Mutating a minibinder against an actinomycete AhpD family protein

The target was an alkylhydroperoxidase AhpD family core domain-containing protein from Actinomycetes.

Target sequence: MEPRLAFTETEFAKQYYKNMLANEKLFHEGPVAHRTMELVKLRASQINGCGYCVDMHYKDAVHGGEDPERLNLVTVWREAPAFTDEERAALALAEESARLADNPHGVTDETWEGVRKHFDDEQIAALVAMCAQINAWNRINVTLRNPAGFYDPATKAARYRNHDKA

Starting binder: LPVYLYFTSLEKMLDFFRSMLRDDPGITKNDIKDVTYYFAYRNGMSEDEADALVDRVLEELKDYL

Co-folded model of the target and the binder:
């Protein structure tokens, strides 16, 4: 399936992408645990139907040591004991931030109170910004009909050639 | 890379990476390899041809890395 536009070949998109990647570095170096960030990104991507992002964030989490069985339960996290109360607060925020059209009052007070209980102001700022940015990535991929399934967090060269010593 | 990086040619891909790497936006060597392998396979290259392309791309970008 061919994308609708070679987005990254345009001068506008190159600059826009640079700015978004700088934000990714800010999140990576920020105060929220990487494990929590991957859960938020995966959940938002599932809700928005972004196949590229679902594939990427699942594979990145597994590559980083996450349990695939736990990730399989992210879509139904409310019914799974595998997630801490802190993670549940982040997942609730991710869901509501991705479903603004479904709730005209946006993120509920209940979800916000959960976030306030588990995260400090710096962490909350990062989570709110990250929710906005993953939604932006999702919308770019979905709008352009970018395909999924080809992402590889460990290069074939690395996996093929770098297993010769401990 | 949270967006699928689609390129119509090798030169467009190289231009993109040169542009990105000048501003140090957090693109890694592994990111470059991943995108280049996908480009190679999408264009019908064999495993050996893809490996050679990755080596070439990394060499052409060495002064930016």
């Amino acid at each position: 399936m061919e994308p609708r536009l070679a987005f990254t070949e345009t001068e506008f998109a190159k600059q826009y992408y640079k700015n978004m990647l700088a934000n990714e570095k800010l999140f990576h170096e920020g105060p929220v645990a990487h494990r929590t960030m991957e859960l938020v990104k995966l959940r938002a991507s599932q809700i928005n139907g972004c196949g590229y992002c679902v594939d990427m964030h699942y594979k990145d989490a597994v590559h980083g040591g996450e349990d695939p069985e736990r990730l399989n339960l992210v879509t139904v996290w409310r019914e799974a004991p595998a997630f801490t109360d802190e993670e549940r607060a982040a997942l609730a925020l991710a869901e509501e931030s991705a479903r603004l059209a479904d709730n005209p009052h946006g993120v509920t007070d209940e979800t916000w109170e959960g976030v306030r209980k588990h995260f400090d102001d710096e962490q909350i700022a990062a989570l709110v910004a990250m929710c906005a940015q993953i939604n932006a990535w999702n919308r770019i991929n979905v709008t352009l009909r970018n395909p999924a399934g080809f992402y590889d967090p460990a290069t074939k060269a690395a996996r093929y050639r770098n297993h010769d010593k401990a | 890379l949270p967006v699928y990086l689609y390129f119509t040619s090798l030169e467009k891909m190289l231009d993109f990476f040169r542009s990105m790497l000048r501003d140090d936006p957090g693109i890694t060597k592994n990111d470059i390899k991943d995108v280049t392998y996908y480009f190679a396979y999408r264009n019908g290259m064999s495993e050996d041809e893809a490996d050679a392309l990755v080596d070439r791309v990394l060499e052409e970008l060495k002064d930016y890395l």

All structures and binding effects here came from computation rather than measurement.

The first mutant changed binder Glu47, which grazed target Lys156, to Asn. Versus the incumbent (the best design so far, here the starting binder), it was predicted to bind about equally well and was not kept. Asn47 found no steady partner, so the glutamate had probably contributed little at this stage.

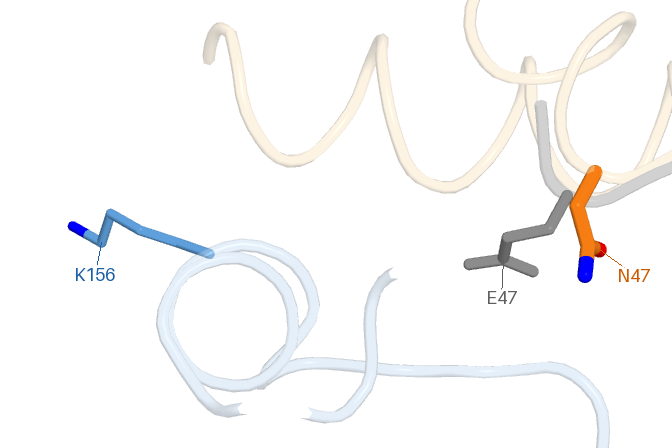
Glu47 to Asn near target Lys156, with the old side chain gray, the new one orange and target residues blue. Here and below, any dashes link polar atoms that lie close in one sampled model; the description keeps to bonds found in a majority of the models.

Next came binder Tyr6 to Arg and Phe16 to His. Tyr6, in the N-terminal loop, hydrogen-bonded to target Glu2 and Thr8 and lay against Pro3 and Ala6; Phe16, in the first helix, touched target Thr8 and Tyr17. The computed verdict was a far worse binder. The mutant could not be placed reliably, perhaps because polar groups had replaced aromatic packing.

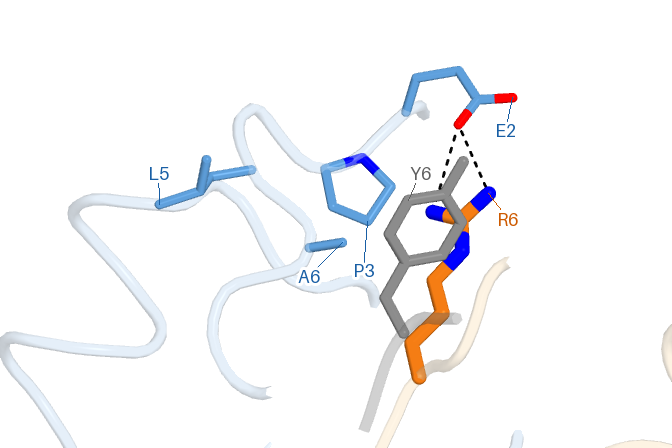
Tyr6 to Arg beside target Glu2, Pro3 and Ala6.

Binder Leu5 to Gln was paired with Phe16 to Met; both old residues touched target Tyr17. Against the incumbent, predicted binding was about unchanged, and neither was kept. Gln5 hydrogen-bonded to target Thr8 and Tyr17, possibly offsetting lost packing, while Met16 retained only Thr8.

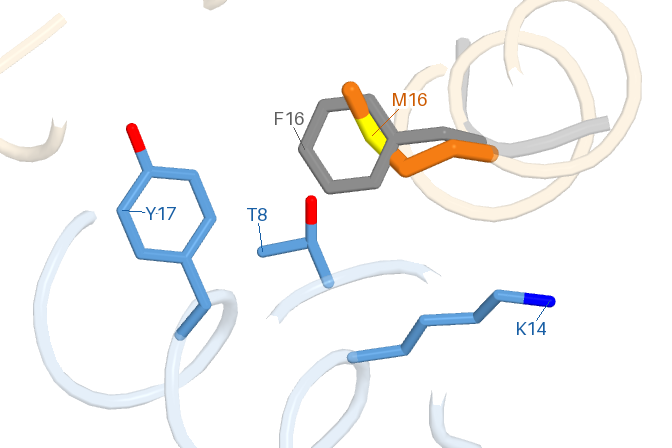
Phe16 to Met beside target Thr8 and Tyr17.

Binder Tyr37 to Trp came with Asp55 to Glu. Tyr37, in the second helix, rested on target Lys156; Asp55, in the third, had no steady partner. On this prediction, binding would be much the same, so the incumbent stayed. Trp37 reached target Tyr160, but binder Asp34 lost target Asp152, plausibly an even trade. Glu55 remained unengaged.

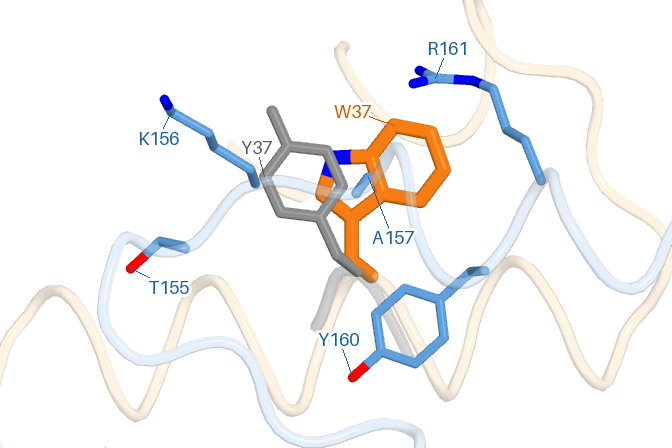
Tyr37 to Trp near target Lys156 and Tyr160.

Binder Phe16 to His and Tyr37 to Leu altered the rings touching target Thr8 and Tyr17, and Lys156, respectively. The pair was expected to lower affinity and was dropped. Again no reliable placement emerged, making His16 a shared suspect, though it was never tested alone.

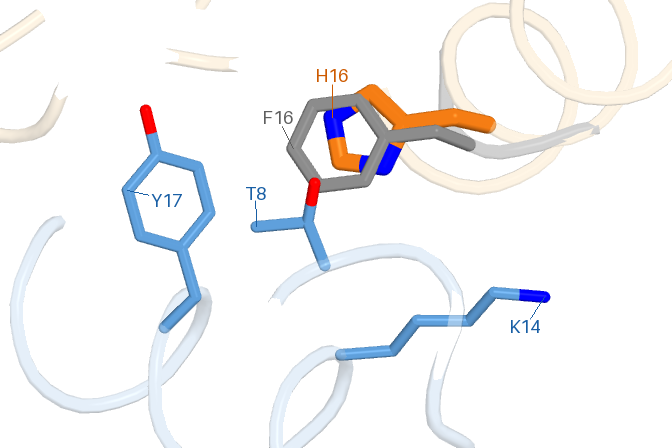
Phe16 to His beside target Thr8 and Tyr17.

Binder Pro25 to Ala changed a loop residue resting on target Leu21. Versus the incumbent, it was modelled to bind better and took its place. Ala25 touched target Lys18 instead, while some contacts elsewhere disappeared. The contacts did not explain the gain; removing proline's rigid ring may have let the loop settle.

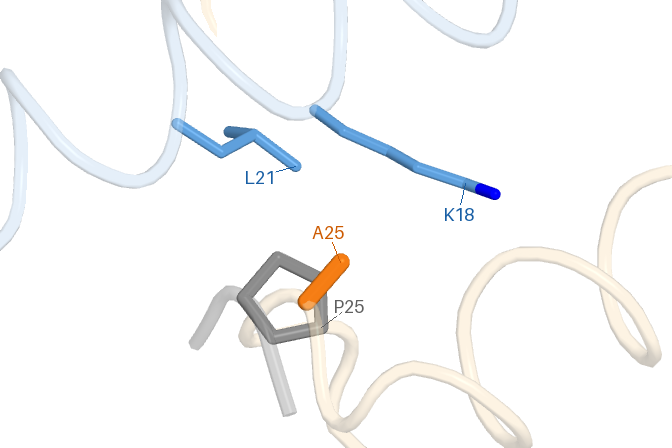
Pro25 to Ala near target Lys18 and Leu21.

Binder Tyr6 to Leu accompanied Tyr38 to Phe. Tyr6 hydrogen-bonded to target Glu2, and Tyr38 lay against target Phe150. The prediction was a worse binder, which was set aside. Leu6 kept target Pro3 and Ala6 but lost Glu2, a possible cost, while Phe38 still met Phe150.

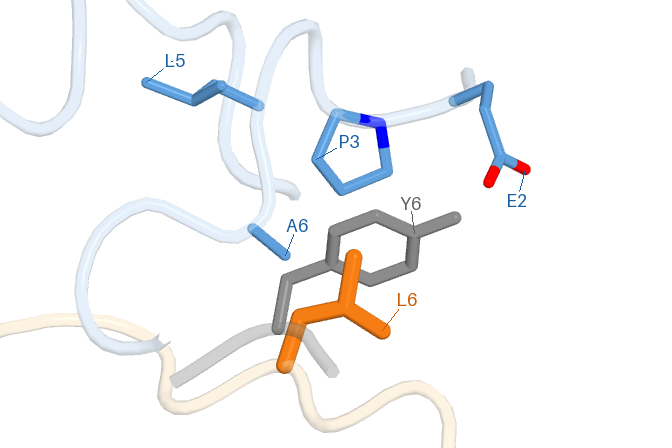
Tyr6 to Leu beside target Glu2, Pro3 and Ala6.

Binder Val3 to Met was combined with Leu58 to Phe. Val3 sat against target Tyr17, Trp137 and Asn141; Leu58 had no steady partner. Against the incumbent, the mutant was predicted to be a far better binder and replaced it. Met3 kept Tyr17 and Trp137 and reached target Phe7 and Ile140, suggesting that its longer, flexible chain filled a hydrophobic pocket. Phe58 had no steady partner yet, but its contribution could not be separated.

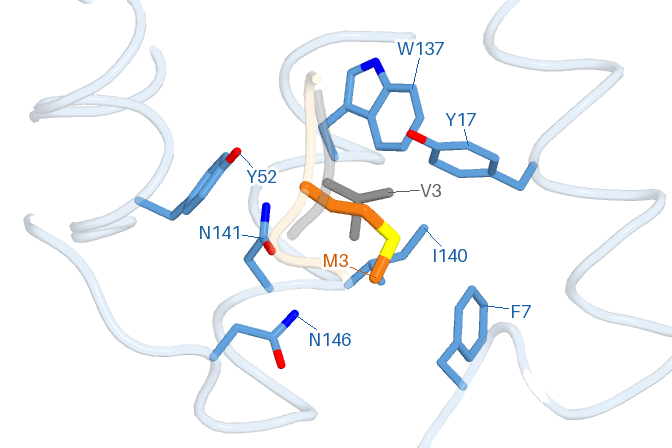
Val3 to Met among target Phe7, Tyr17, Trp137 and Ile140.

Then came binder Leu1 to Pro and Tyr38 to Glu. Leu1 touched target Leu21 and made a backbone hydrogen bond with Tyr52; Tyr38 touched target Phe150 and hydrogen-bonded to the backbone there and at Tyr151. On this prediction, binding would be stronger, and both were carried forward. Pro1 kept the Tyr52 bond and met Tyr151, while Glu38 retained only the Phe150 packing. Proline may have stiffened the terminus usefully, though neither mutation was isolated.

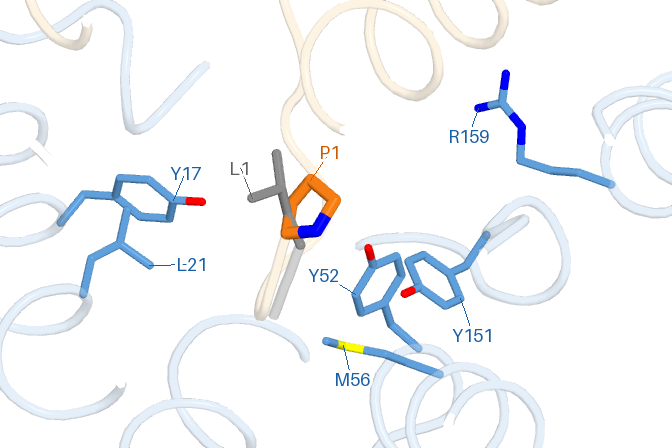
Leu1 to Pro near target Leu21, Tyr52 and Tyr151.

Binder Lys33 to Ala went with Asp55 to Tyr. Lys33 only brushed target Tyr160, and Asp55 lacked a steady partner. The pair was expected to leave affinity about intact and was not adopted. Ala33 touched target Ala157 and Tyr55 engaged nothing steadily, so both positions seemed peripheral here.

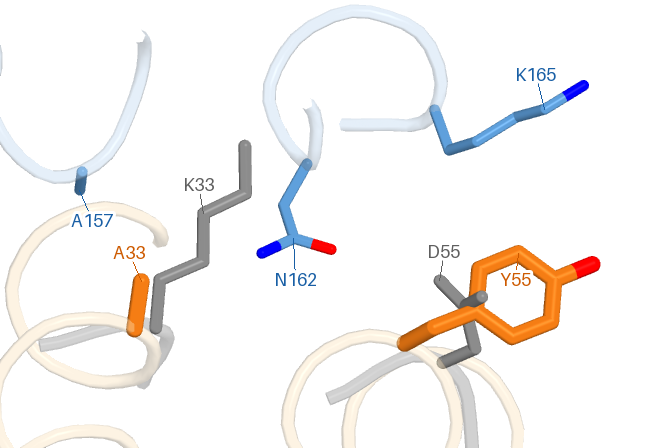
Lys33 to Ala and Asp55 to Tyr, with target Ala157, Asn162 and Lys165.

Binder Tyr6 to Trp and Met20 to Phe enlarged residues touching target Pro3 and Ala6, and Tyr17 and Lys18, respectively. Versus the incumbent, the mutant was computed to bind far worse and was dropped. Trp6 added target Glu2 and Leu5, and Phe20 added Lys14 and Leu21. These wider contacts did not explain the loss, although the bulkier rings may have fitted with strain.

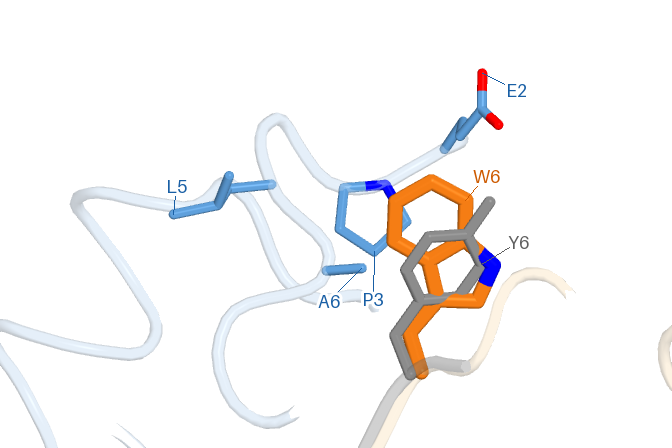
Tyr6 to Trp beside target Glu2, Pro3, Leu5 and Ala6.

Binder Arg42 to Asn shortened a side chain that skimmed the target's N-terminus and Pro147. The prediction was a roughly neutral change, and the incumbent stayed. Asn42 grazed target Arg159, while binder Glu38 exchanged target Phe150 for a salt bridge to Arg159, perhaps of similar value.

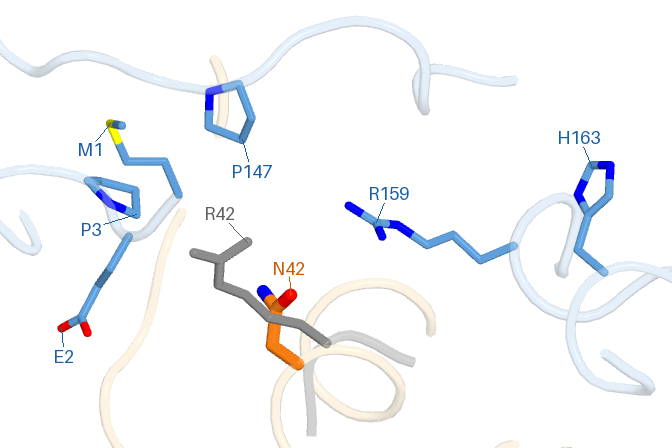
Arg42 to Asn, with target Met1, Pro147 and Arg159.

Binder Ala25 to Leu came with Glu38 to Tyr; the old residues touched target Lys18 and Phe150, respectively. Against the incumbent, the result was a poorer predicted binder and was not kept. Both partners were retained, and binder Tyr41 also reached Phe150, so the contacts offered no explanation. The result fitted the earlier gains with Ala25 and Glu38 without showing which mattered.

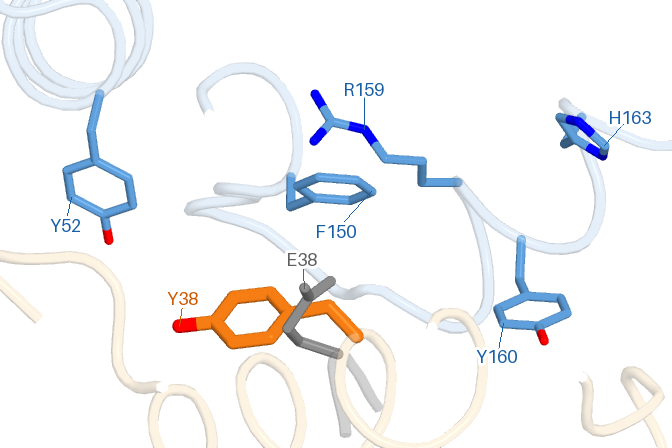
Glu38 to Tyr near target Phe150 and Arg159.

Binder Asn30 to Asp was joined by Lys33 to Ala. Asn30 lightly touched target Asp152 and Pro153, and Lys33 brushed target Tyr160. On this prediction, binding would be stronger, and the mutant became the incumbent. Asp30 met target Ala157 and formed a salt bridge with Arg161, while Ala33 made only glancing contacts. Ala33 had appeared in a neutral pair, which hinted at Asp30, but both mutations made the helix more negative opposite a basic target surface.

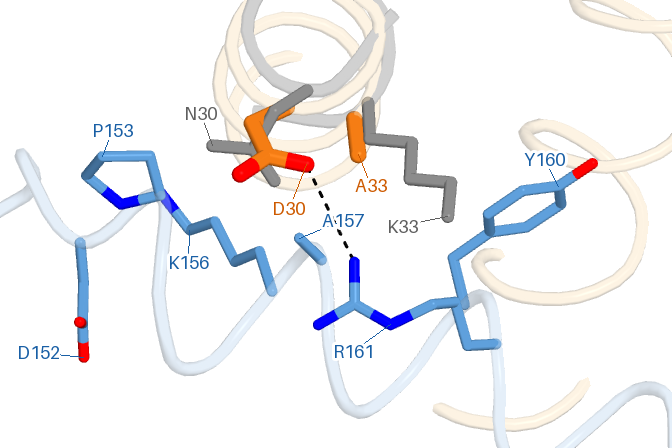
Asn30 to Asp and Lys33 to Ala near target Lys156, Ala157 and Arg161.

Binder Met3 to Leu was paired with Asp55 to Glu. Met3 occupied the pocket around target Trp137 and made a backbone hydrogen bond with Tyr52; Asp55 now hydrogen-bonded to target His163. The pair was expected to lower affinity sharply and was discarded. Glu55 kept its hydrogen bond and Leu3 the pocket contacts, but both Leu3 and binder Pro1 lost their bonds to Tyr52. Branched leucine may have shifted the loop, though Glu55 could not be cleared.

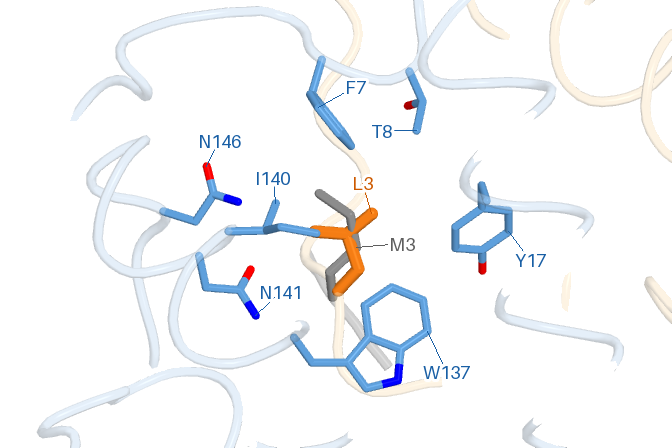
Met3 to Leu among target Phe7, Tyr17, Trp137 and Ile140.

Binder Tyr4 to His accompanied Leu5 to Tyr. Tyr4 lay among target Pro3, Tyr52, Asn146, Pro147 and Phe150, with a backbone hydrogen bond to Asn141; Leu5 touched target Thr8 and Tyr17. Versus the incumbent, the mutant was predicted to bind far worse and was dropped. His4 gained a hydrogen bond to Asn146 but lost Pro3, Phe150 and Asn141, and Tyr5 had no steady partner. Binder Pro1 also left target Tyr52, suggesting that the loop had slipped.

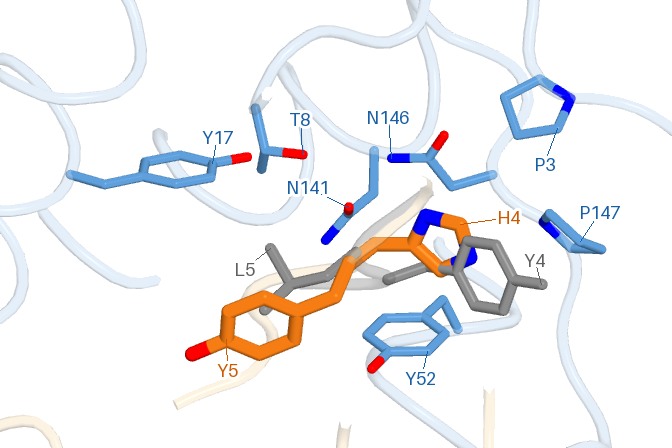
Tyr4 to His and Leu5 to Tyr, with target Tyr17, Tyr52 and Asn146.

Binder Tyr6 to Asn came with Phe16 to Gln. Tyr6 covered target Glu2, Pro3 and Ala6, and Phe16 touched target Thr8, Lys14 and Tyr17. The computed verdict was a far worse binder, and the incumbent stood. No dependable bound structure emerged, probably because small amides could not replace the rings' packing.

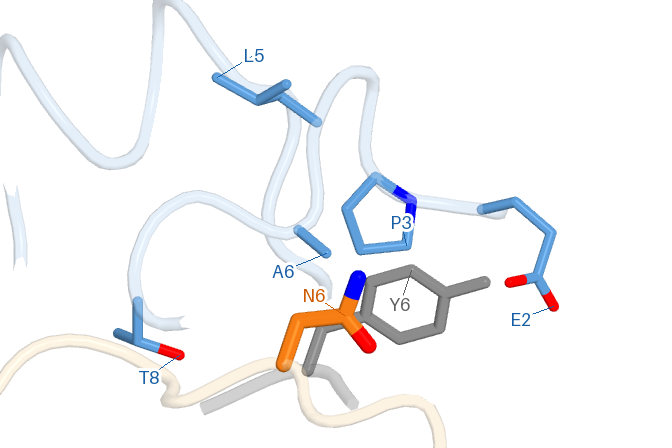
Tyr6 to Asn beside target Glu2, Pro3 and Ala6.

Binder Ser9 to Gly was combined with Asp34 to Arg. Ser9 grazed target Glu9; Asp34 formed a salt bridge with target Lys156 and hydrogen-bonded to the Asp152 backbone. Against the incumbent, the mutant was predicted to be a poorer binder and was not kept. Gly9 still grazed Glu9, but Arg34 lost both interactions and touched only target Tyr151. Reversing the charge beside Lys156 was the likelier cause, although glycine may also have loosened the loop.

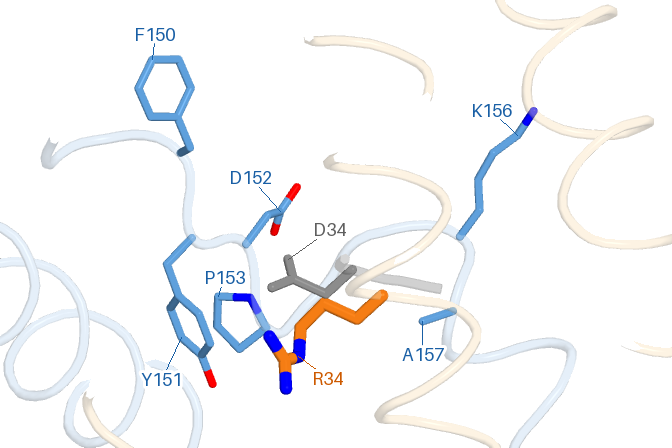
Asp34 to Arg near target Tyr151, Asp152 and Lys156.

The best design carried Leu1 to Pro, Val3 to Met, Pro25 to Ala, Asn30 to Asp, Lys33 to Ala, Tyr38 to Glu and Leu58 to Phe. It was predicted to bind far better than the start, with a confidently modelled interface.

Final binder: PPMYLYFTSLEKMLDFFRSMLRDDAGITKDDIADVTYEFAYRNGMSEDEADALVDRVFEELKDYL

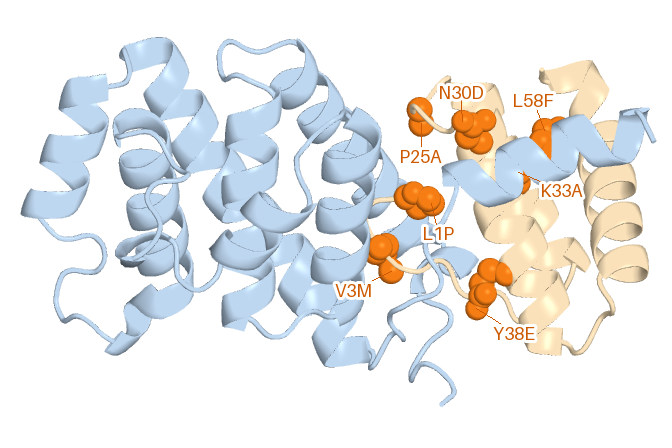
The final complex, with the target pale blue, the binder pale orange and mutated side chains as orange spheres.

The predictions favored a closely fitted N-terminal binder loop: Pro1 bonded to target Tyr52, flexible Met3 in the pocket of target Phe7, Tyr17, Trp137 and Ile140, Tyr4 against target Pro147 and Phe150, and Tyr6 beside target Glu2. On the binder, they also favored nonpolar Phe16 and Met20 against target Tyr17 and a small residue at position 25. Acidic side chains suited the target's basic residues, with binder Asp23, Asp30 and Asp34 pairing with Lys18, Arg161 and Lys156, respectively, and binder Glu47 and Asp51 with Arg159.

Most mutations came in pairs, so individual blame remained uncertain. The predictions argued against replacing binder Tyr4 or Tyr6, against branched residues at position 3, polar residues at 16, extra bulk at 20 and positive charge at 34. Added contacts alone did not ensure better predicted binding.